Engineer: The target is a HicB family antitoxin from a bacterial type II toxin-antitoxin system, possibly just one domain of it. What is the site like?

Analyst: It spans strands, a helix and nearby loops, mixing hydrophobic and acidic side chains. Every structure and outcome here is a model's prediction, and none is a measurement.

Engineer: The target sequence is: MKYKGYEAIIEYDEEDRLFFGRVINIKDIIVFDGLSVDELEQSFQDVIDEYLADCQALNKTPEKPLSKSSSSINAG

The starting nanobody is: DVQLVESGGGLVHPGGSLRLSCAASGRTSSIKLVGWFRQAPGKDREFVAAINWGTRITYYADSVQGRFTISRDNDKNSVYLQMNSLKPEDTAVYYCAASLVGSLSPTDSPNQYWGRGTQVTVSS

The predicted pose of the binder on its target:
Amino acid sequence: MKYKGYEAIIEYDEEDRLFFGRVINIKDIIVFDGLSVDELEQSFQDVIDEYLADCQALNKTPEKPLSKSSSSINAG
Amino acid sequence: DVQLVESGGGLVHPGGSLRLSCAASGRTSSIKLVGWFRQAPGKDREFVAAINWGTRITYYADSVQGRFTISRDNDKNSVYLQMNSLKPEDTAVYYCAASLVGSLSPTDSPNQYWGRGTQVTVSS
């Protein structure tokens, strides 16, 4: 699931019947959840928008995901 | 406006267990996420575990997965960290943090509050 350059992995908790997600490739902990896919997606967008707003309020550069390019091109 | 007080730290031998508590007061109804960070001397503060206040879904750093358990008391504004199979590398000051939003940072944030810390020492 991706939004504004952030990527999250999603899991489903069978006991609570709830979807939950965590943003990956960053050091800050950013998490979100929802009872449906639509709620989960809205929750993801909301938490990212809020994180970016908090960074702006502190004049803090938002951490950007390290997902990358790779290049693991190995010739040998 | 949220105040956090940690307790339960101490000295323990390797392989031992400790249970940390974090008591929250103030505007606790606004809390969304509570977690633990730790800082060893000369190192940066690092994430340990977090729990979502409403759903109680838990999150762990890889280095503690399977050994530590974070939980919340239903009737109290308290969060607990059960630490089993402790290793010397777990030695640090452990800080409770509460966030009014869905994120926790090892540095300060406008919607995040810190406790004063409790020392955990794992040594022979």

Numbering is sequential along each chain, with no antibody scheme. How do they meet?

Analyst: In CDR3, binder G102 and L104 pair backbone to backbone with target V31 and I29, while later residues reach target D28, D54, L58 and K60. CDR2 covers target L18 and F20. Each step is compared with the running best, initially this design.

Engineer: Are N52D and S103Y expected to increase affinity?

Analyst: Yes, an increase is expected, and both carry forward. In CDR3, serine touches only target I30, whereas tyrosine also lies against target Y51 and D54, hydrogen-bonding to the latter. In CDR2, D52 swaps a hydrogen bond to target D33 for an unfavorable like charge. Tyrosine seems the likelier contributor, but neither substitution is isolated.

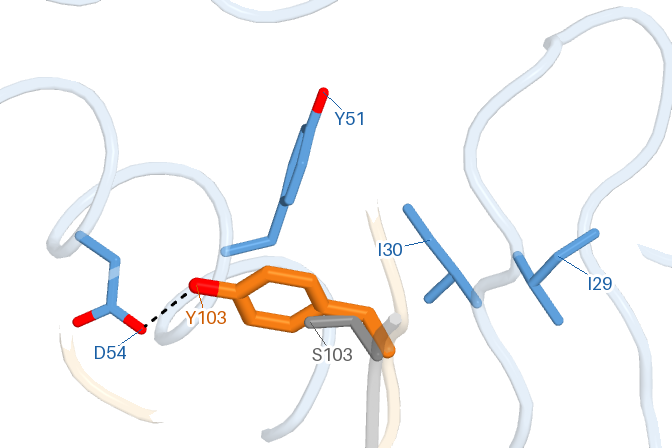
S103Y beside target I29, I30, Y51 and D54, with the old side chain gray, the new one orange and target residues blue. Each close-up shows one of several predicted models, with close polar atoms joined by dashes; the text follows the consensus of the predictions, so the two can differ.

Engineer: Assess whether V101Y and G102E damage binding.

Analyst: They do; predicted binding suffers. CDR3 position 101 shifts from target E50 to D54. Binder E102 keeps the backbone pairing and touches target V47, but binder S105 and T107 lose their hydrogen bonds to target K60. The added bulk may displace the loop.

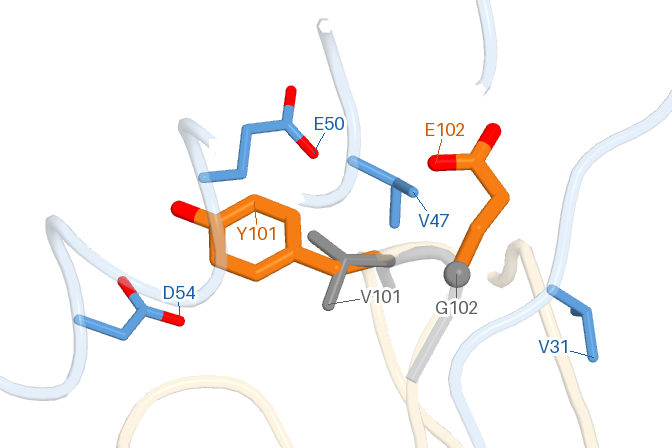
G102E and V101Y with target V31, V47, E50 and D54.

Engineer: Do I57A and G102N cost us anything?

Analyst: Yes, some predicted binding is lost. In CDR2, alanine gives up isoleucine's contact with target F20. Binder N102 stays paired with target V31 and leans against it. The lost hydrophobic cover could explain this, though a side chain at 102 may also be unwelcome.

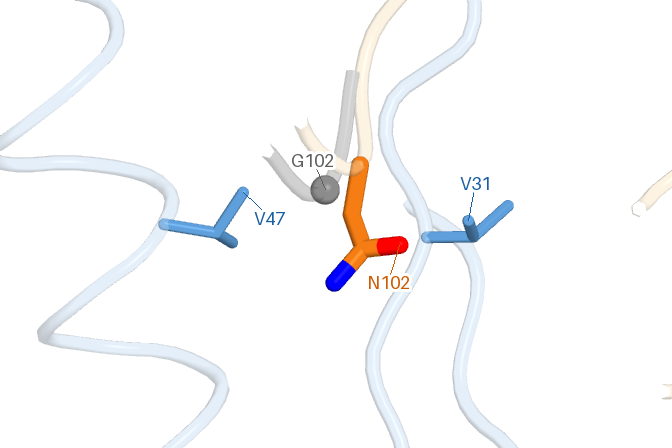
G102N with target V31 and V47.

Engineer: Should L33V and T107P raise affinity?

Analyst: No; a decrease is expected. The shorter valine in CDR1 loses touch with target V31. In CDR3, proline bonds to target K60 through its backbone, lacking threonine's hydroxyl. New contacts elsewhere with target I29 and E50 apparently do not compensate.

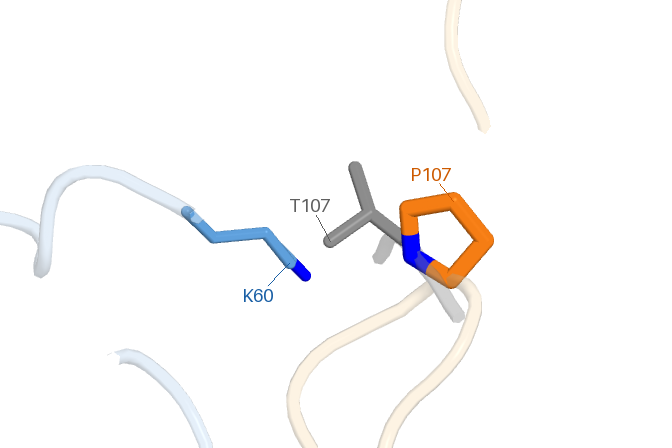
T107P with target K60.

Engineer: Assess whether T55F and Y59W harm binding.

Analyst: They do; modelled binding weakens. In CDR2, phenylalanine keeps target L18 and adds D16, while tryptophan meets target R22 and V31 just as tyrosine does. These contacts do not explain the decline.

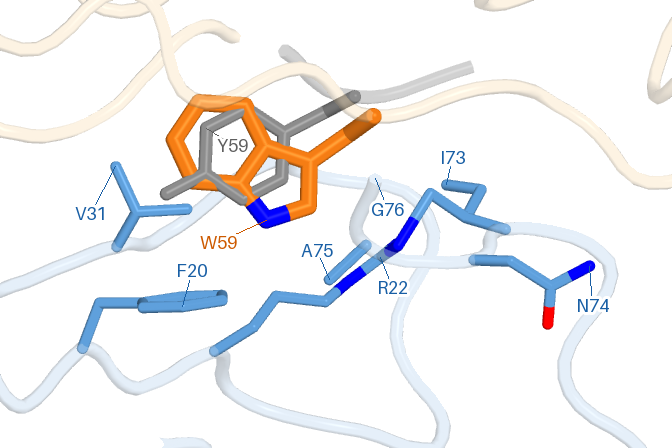
Y59W with target F20, R22 and V31.

Engineer: Is there a cost to T55N and L104H?

Analyst: Yes, predicted binding drops. Binder N55 stays against target L18 and adds a hydrogen bond to target D33. Binder H104 keeps its backbone pairing with target I29 and rests against it. Polar groups beside hydrophobic residues may cost more than the new bonding repays.

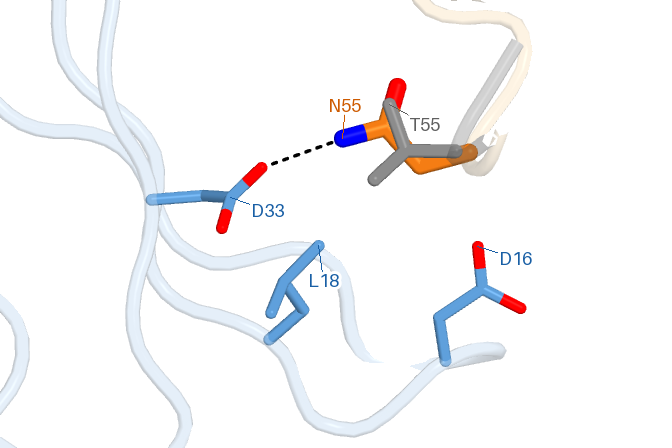
T55N with target D16, L18 and D33.

Engineer: Are Y59G and L104F expected to increase affinity?

Analyst: No; a large decrease is expected, and the binder cannot be placed reliably. Glycine removes the ring that covers target R22 and V31, and phenylalanine enlarges a residue paired with target I29. Either could matter, but there are no trustworthy new contacts to read.

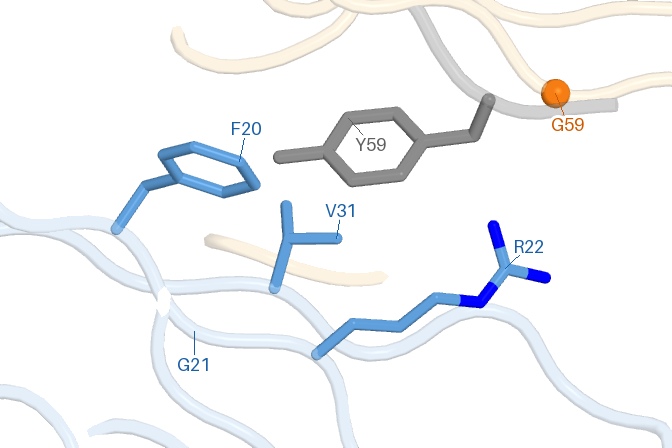
Y59G with target F20, G21, R22 and V31.

Engineer: Assess whether P106Y and N111K damage binding.

Analyst: They don't; predicted binding improves, and both join the running best. In CDR3, proline merely touches target D28, whereas tyrosine bonds to it through the backbone and lies along target K27. Lysine replaces asparagine's hydrogen bond to target D54 with salt bridges to both E50 and D54, plausibly suiting that acidic helix face.

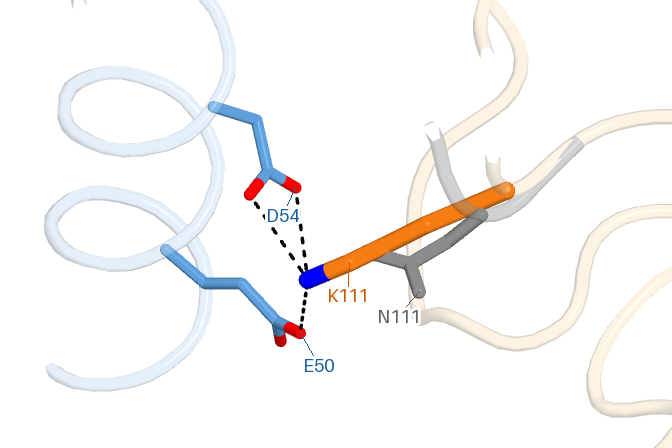
N111K with target E50 and D54.

Engineer: Do Y103R and Y106R cost us anything?

Analyst: Yes, predicted binding falls. Binder R103 keeps target I30 and Y51 and forms a salt bridge with D54. Binder R106 pairs with target D28 and E63 but sits near the positive K27. Meanwhile, binder K111 loses target E50, and binder S105 loses target K60. The new charges may disrupt more than they add.

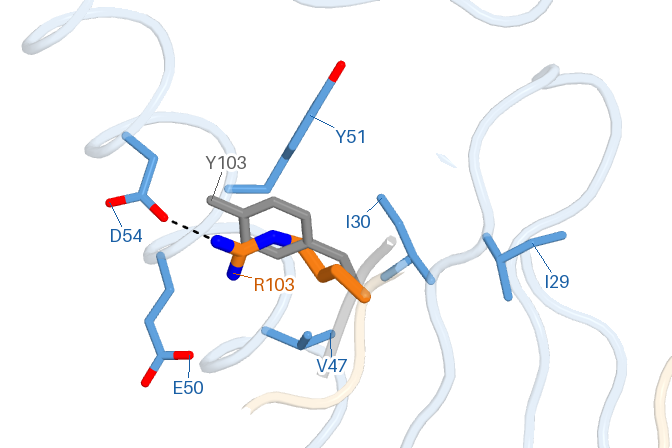
Y103R with target I30, E50, Y51 and D54.

Engineer: Is L104N expected to increase affinity?

Analyst: No; a decrease is expected, this time from a lone substitution. The backbone pairing with target I29 survives, and asparagine now touches that residue. A polar amide is probably a poor neighbor for isoleucine.

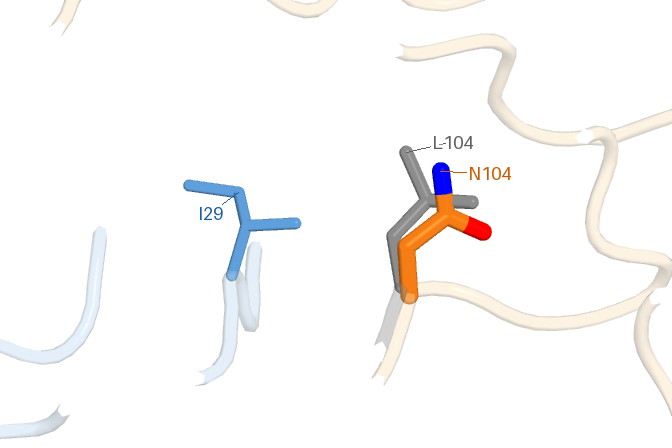
L104N with target I29.

Engineer: Assess whether D108Y and P110D hurt binding.

Analyst: They don't; computed binding improves, and both carry forward. At CDR3 position 108, aspartate only grazes target K60, while tyrosine makes a backbone hydrogen bond to it and covers target L58. Position 110 touches L58 before and after. The contacts point toward tyrosine, without separating the two.

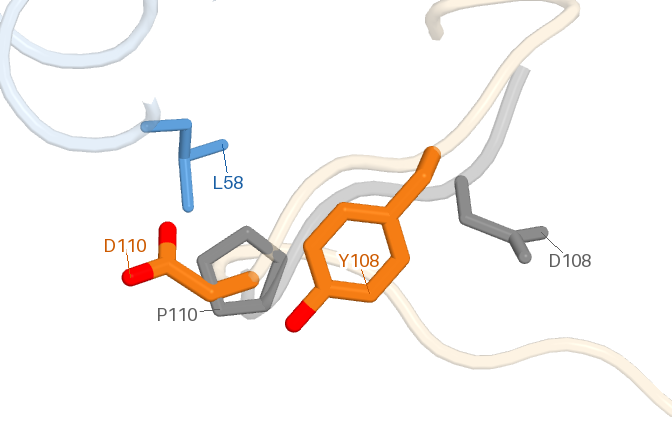
D108Y and P110D with target L58.

Engineer: Do D52L and Y103W cost us anything?

Analyst: Yes, a great deal of predicted binding. Leucine removes the like charge near target D33, and tryptophan keeps tyrosine's partners and hydrogen bond. However, CDR2 shifts toward target D13, E15 and D16, binder T55 leaves target L18, and binder Y108 loses its bond to target K60. Locally sensible substitutions may be unsettling the wider fit.

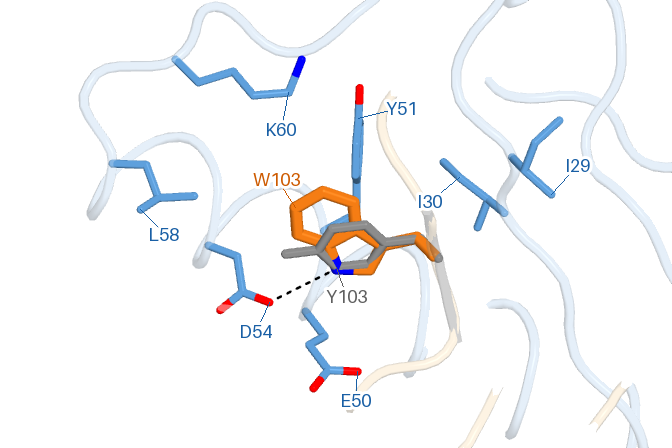
Y103W with target I30, Y51, D54 and K60.

Engineer: Should Y103V and T107W raise affinity?

Analyst: No; a large decrease is expected. Valine keeps target I30 and Y51 but cannot reach D54. Tryptophan bonds to target D28 and spreads over Y51, C55, L58 and K60, perhaps crowding its neighbors. Binder S105, position 107 and Y108 all lose their hydrogen bonds to target K60.

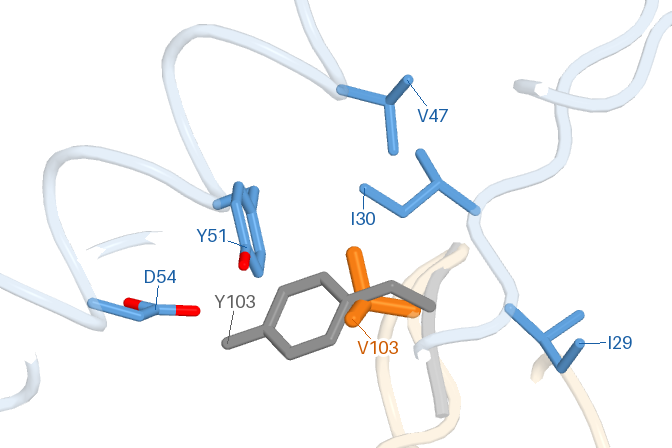
Y103V with target I30, Y51 and D54.

Engineer: Assess whether V101K and L104H damage binding.

Analyst: They do; predicted binding suffers badly. Lysine stays against target E50 and forms salt bridges with it and D54, while histidine remains paired with target I29. Yet binder S105, T107 and Y108 stop bonding to target K60. Extra charge pairs, on acids binder K111 already serves, apparently cannot offset that.

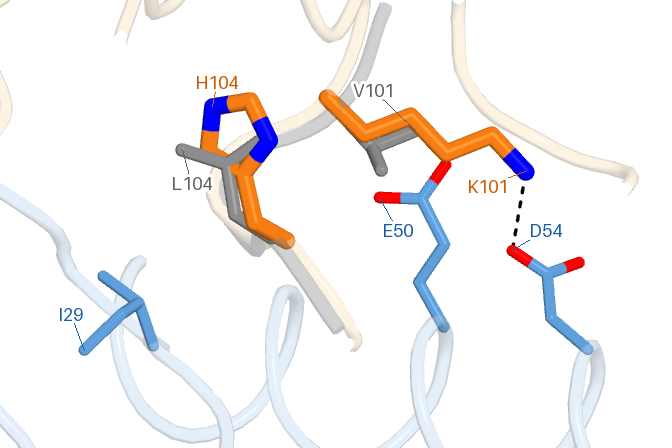
V101K and L104H with target I29, E50 and D54.

Engineer: Is there a cost to Y103F and L104F?

Analyst: Yes, modelled binding weakens. Binder F103 keeps the ring contacts and adds target E50, but has no hydroxyl for target D54. Binder F104 stays paired with target I29, and binder K111 loses its salt bridge to target E50. The hydroxyl may matter, though either substitution could be responsible.

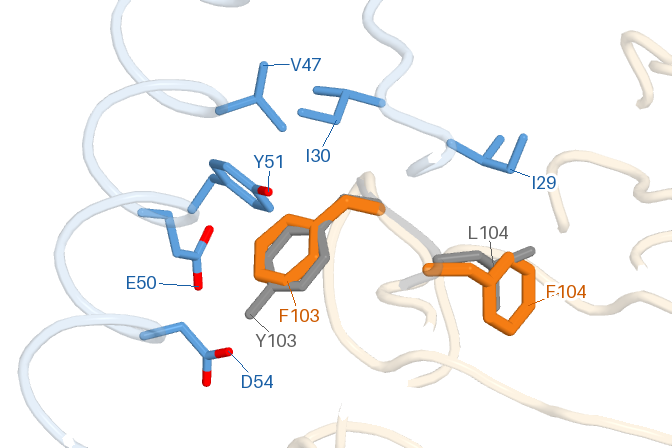
Y103F and L104F with target I29, I30, E50 and D54.

Engineer: Are Y103S and Y106V expected to increase affinity?

Analyst: No; a large decrease is expected. Serine retains only target I30, abandoning Y51 and D54. Valine preserves the backbone bond to target D28 but loses K27. Both side chains seem too short to cover what the tyrosines cover.

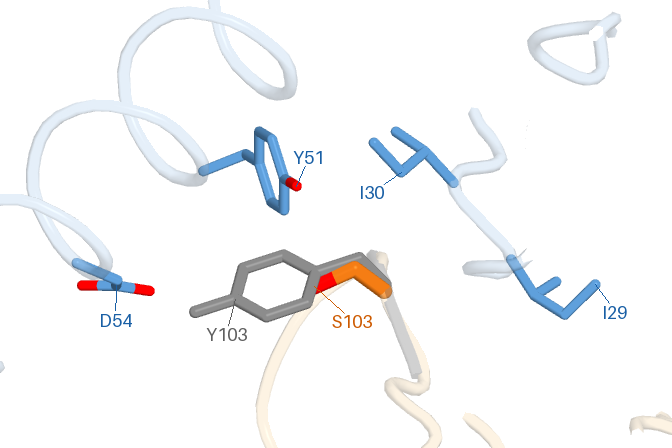
Y103S with target I30, Y51 and D54.

Engineer: Assess whether L104H and Y108D harm binding.

Analyst: They do; predicted binding falls sharply. Histidine preserves the pairing with target I29, but aspartate only brushes target L58 and drops the backbone bond to K60. Binder S105 also loses its bonds to target D28 and K60. This fits a useful role for tyrosine, although histidine shares the suspicion.

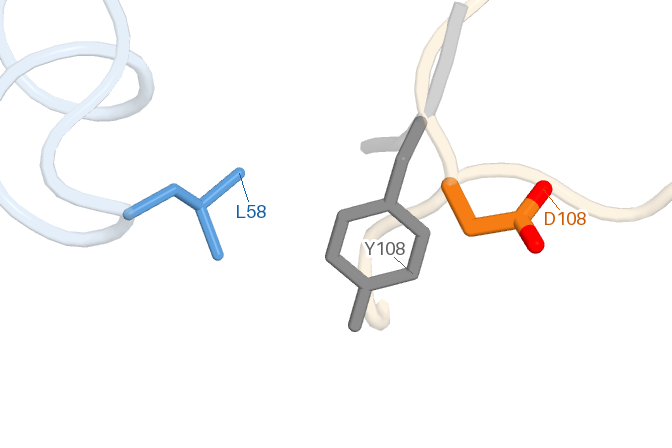
Y108D with target L58.

Engineer: Does L104M cost us anything?

Analyst: No, it gains predicted binding and becomes the running best. The backbone pairing with target I29 is unchanged, and binder framework residue F47 now touches target R22. A flexible, nonpolar chain may fit better here than branched, aromatic or polar ones, though the contacts reveal little.

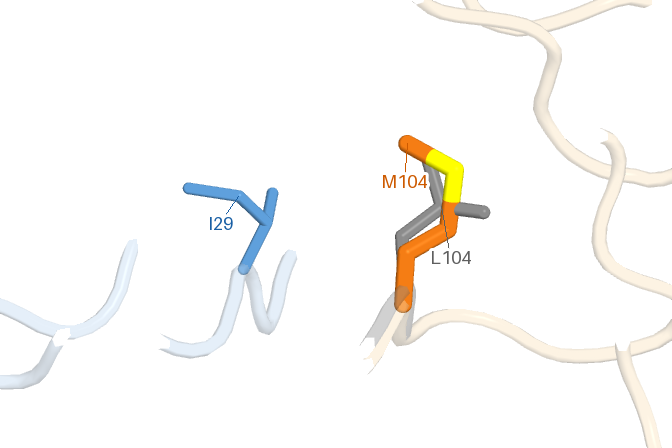
L104M with target I29.

Engineer: Are Y108M and D110N expected to increase affinity?

Analyst: No; a large decrease is expected. Methionine trades tyrosine's contact and backbone bond with target K60 for target D54, C55 and L58, while asparagine slips off L58. Binder D44 and Y106 also lose target K27, suggesting a wider shift in the pose.

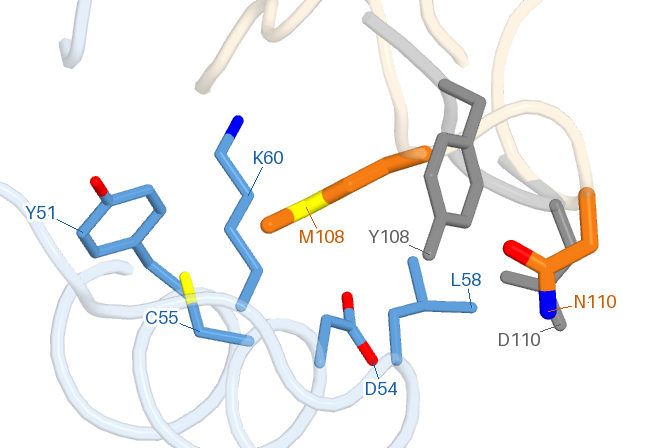
Y108M and D110N with target D54, C55, L58 and K60, the old binder overlaid on the new pose.

Engineer: Which design is best overall?

Analyst: The one carrying N52D, S103Y, L104M, P106Y, D108Y, P110D and N111K. Its predicted binding is far better than the start's, and its interface is modelled with confidence.

Its sequence is: DVQLVESGGGLVHPGGSLRLSCAASGRTSSIKLVGWFRQAPGKDREFVAAIDWGTRITYYADSVQGRFTISRDNDKNSVYLQMNSLKPEDTAVYYCAASLVGYMSYTYSDKQYWGRGTQVTVSS

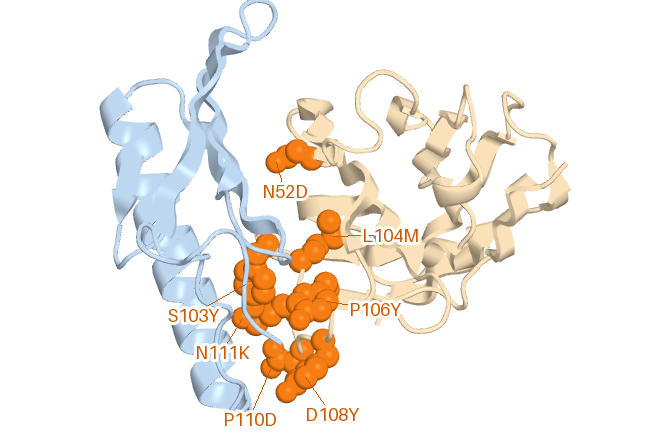
The final complex, with the target pale blue, the binder pale orange and side chains that differ from the start as orange spheres.

Engineer: What does this target want from a binder?

Analyst: The predictions favor a CDR3 paired backbone to backbone with target V31 and I29, using glycine at 102 and a flexible, nonpolar methionine at 104. They favor tyrosine at 103 to span target I30, Y51 and D54, and lysine at 111 for target E50 and D54. Tyrosines at 106 and 108, with the small hydroxyl side chains S105 and T107, hold the target loops around K27, D28 and K60. Outside CDR3, they favor keeping binder L33, T55, I57 and Y59 over target L18, F20, R22 and V31.

They disfavor a polar residue at 104, shortening those contact side chains, and adding bulk or charge that coincides with losing the bonds to target K60. Most substitutions come in pairs, so preferences at individual positions remain inferences, with 104 the best supported.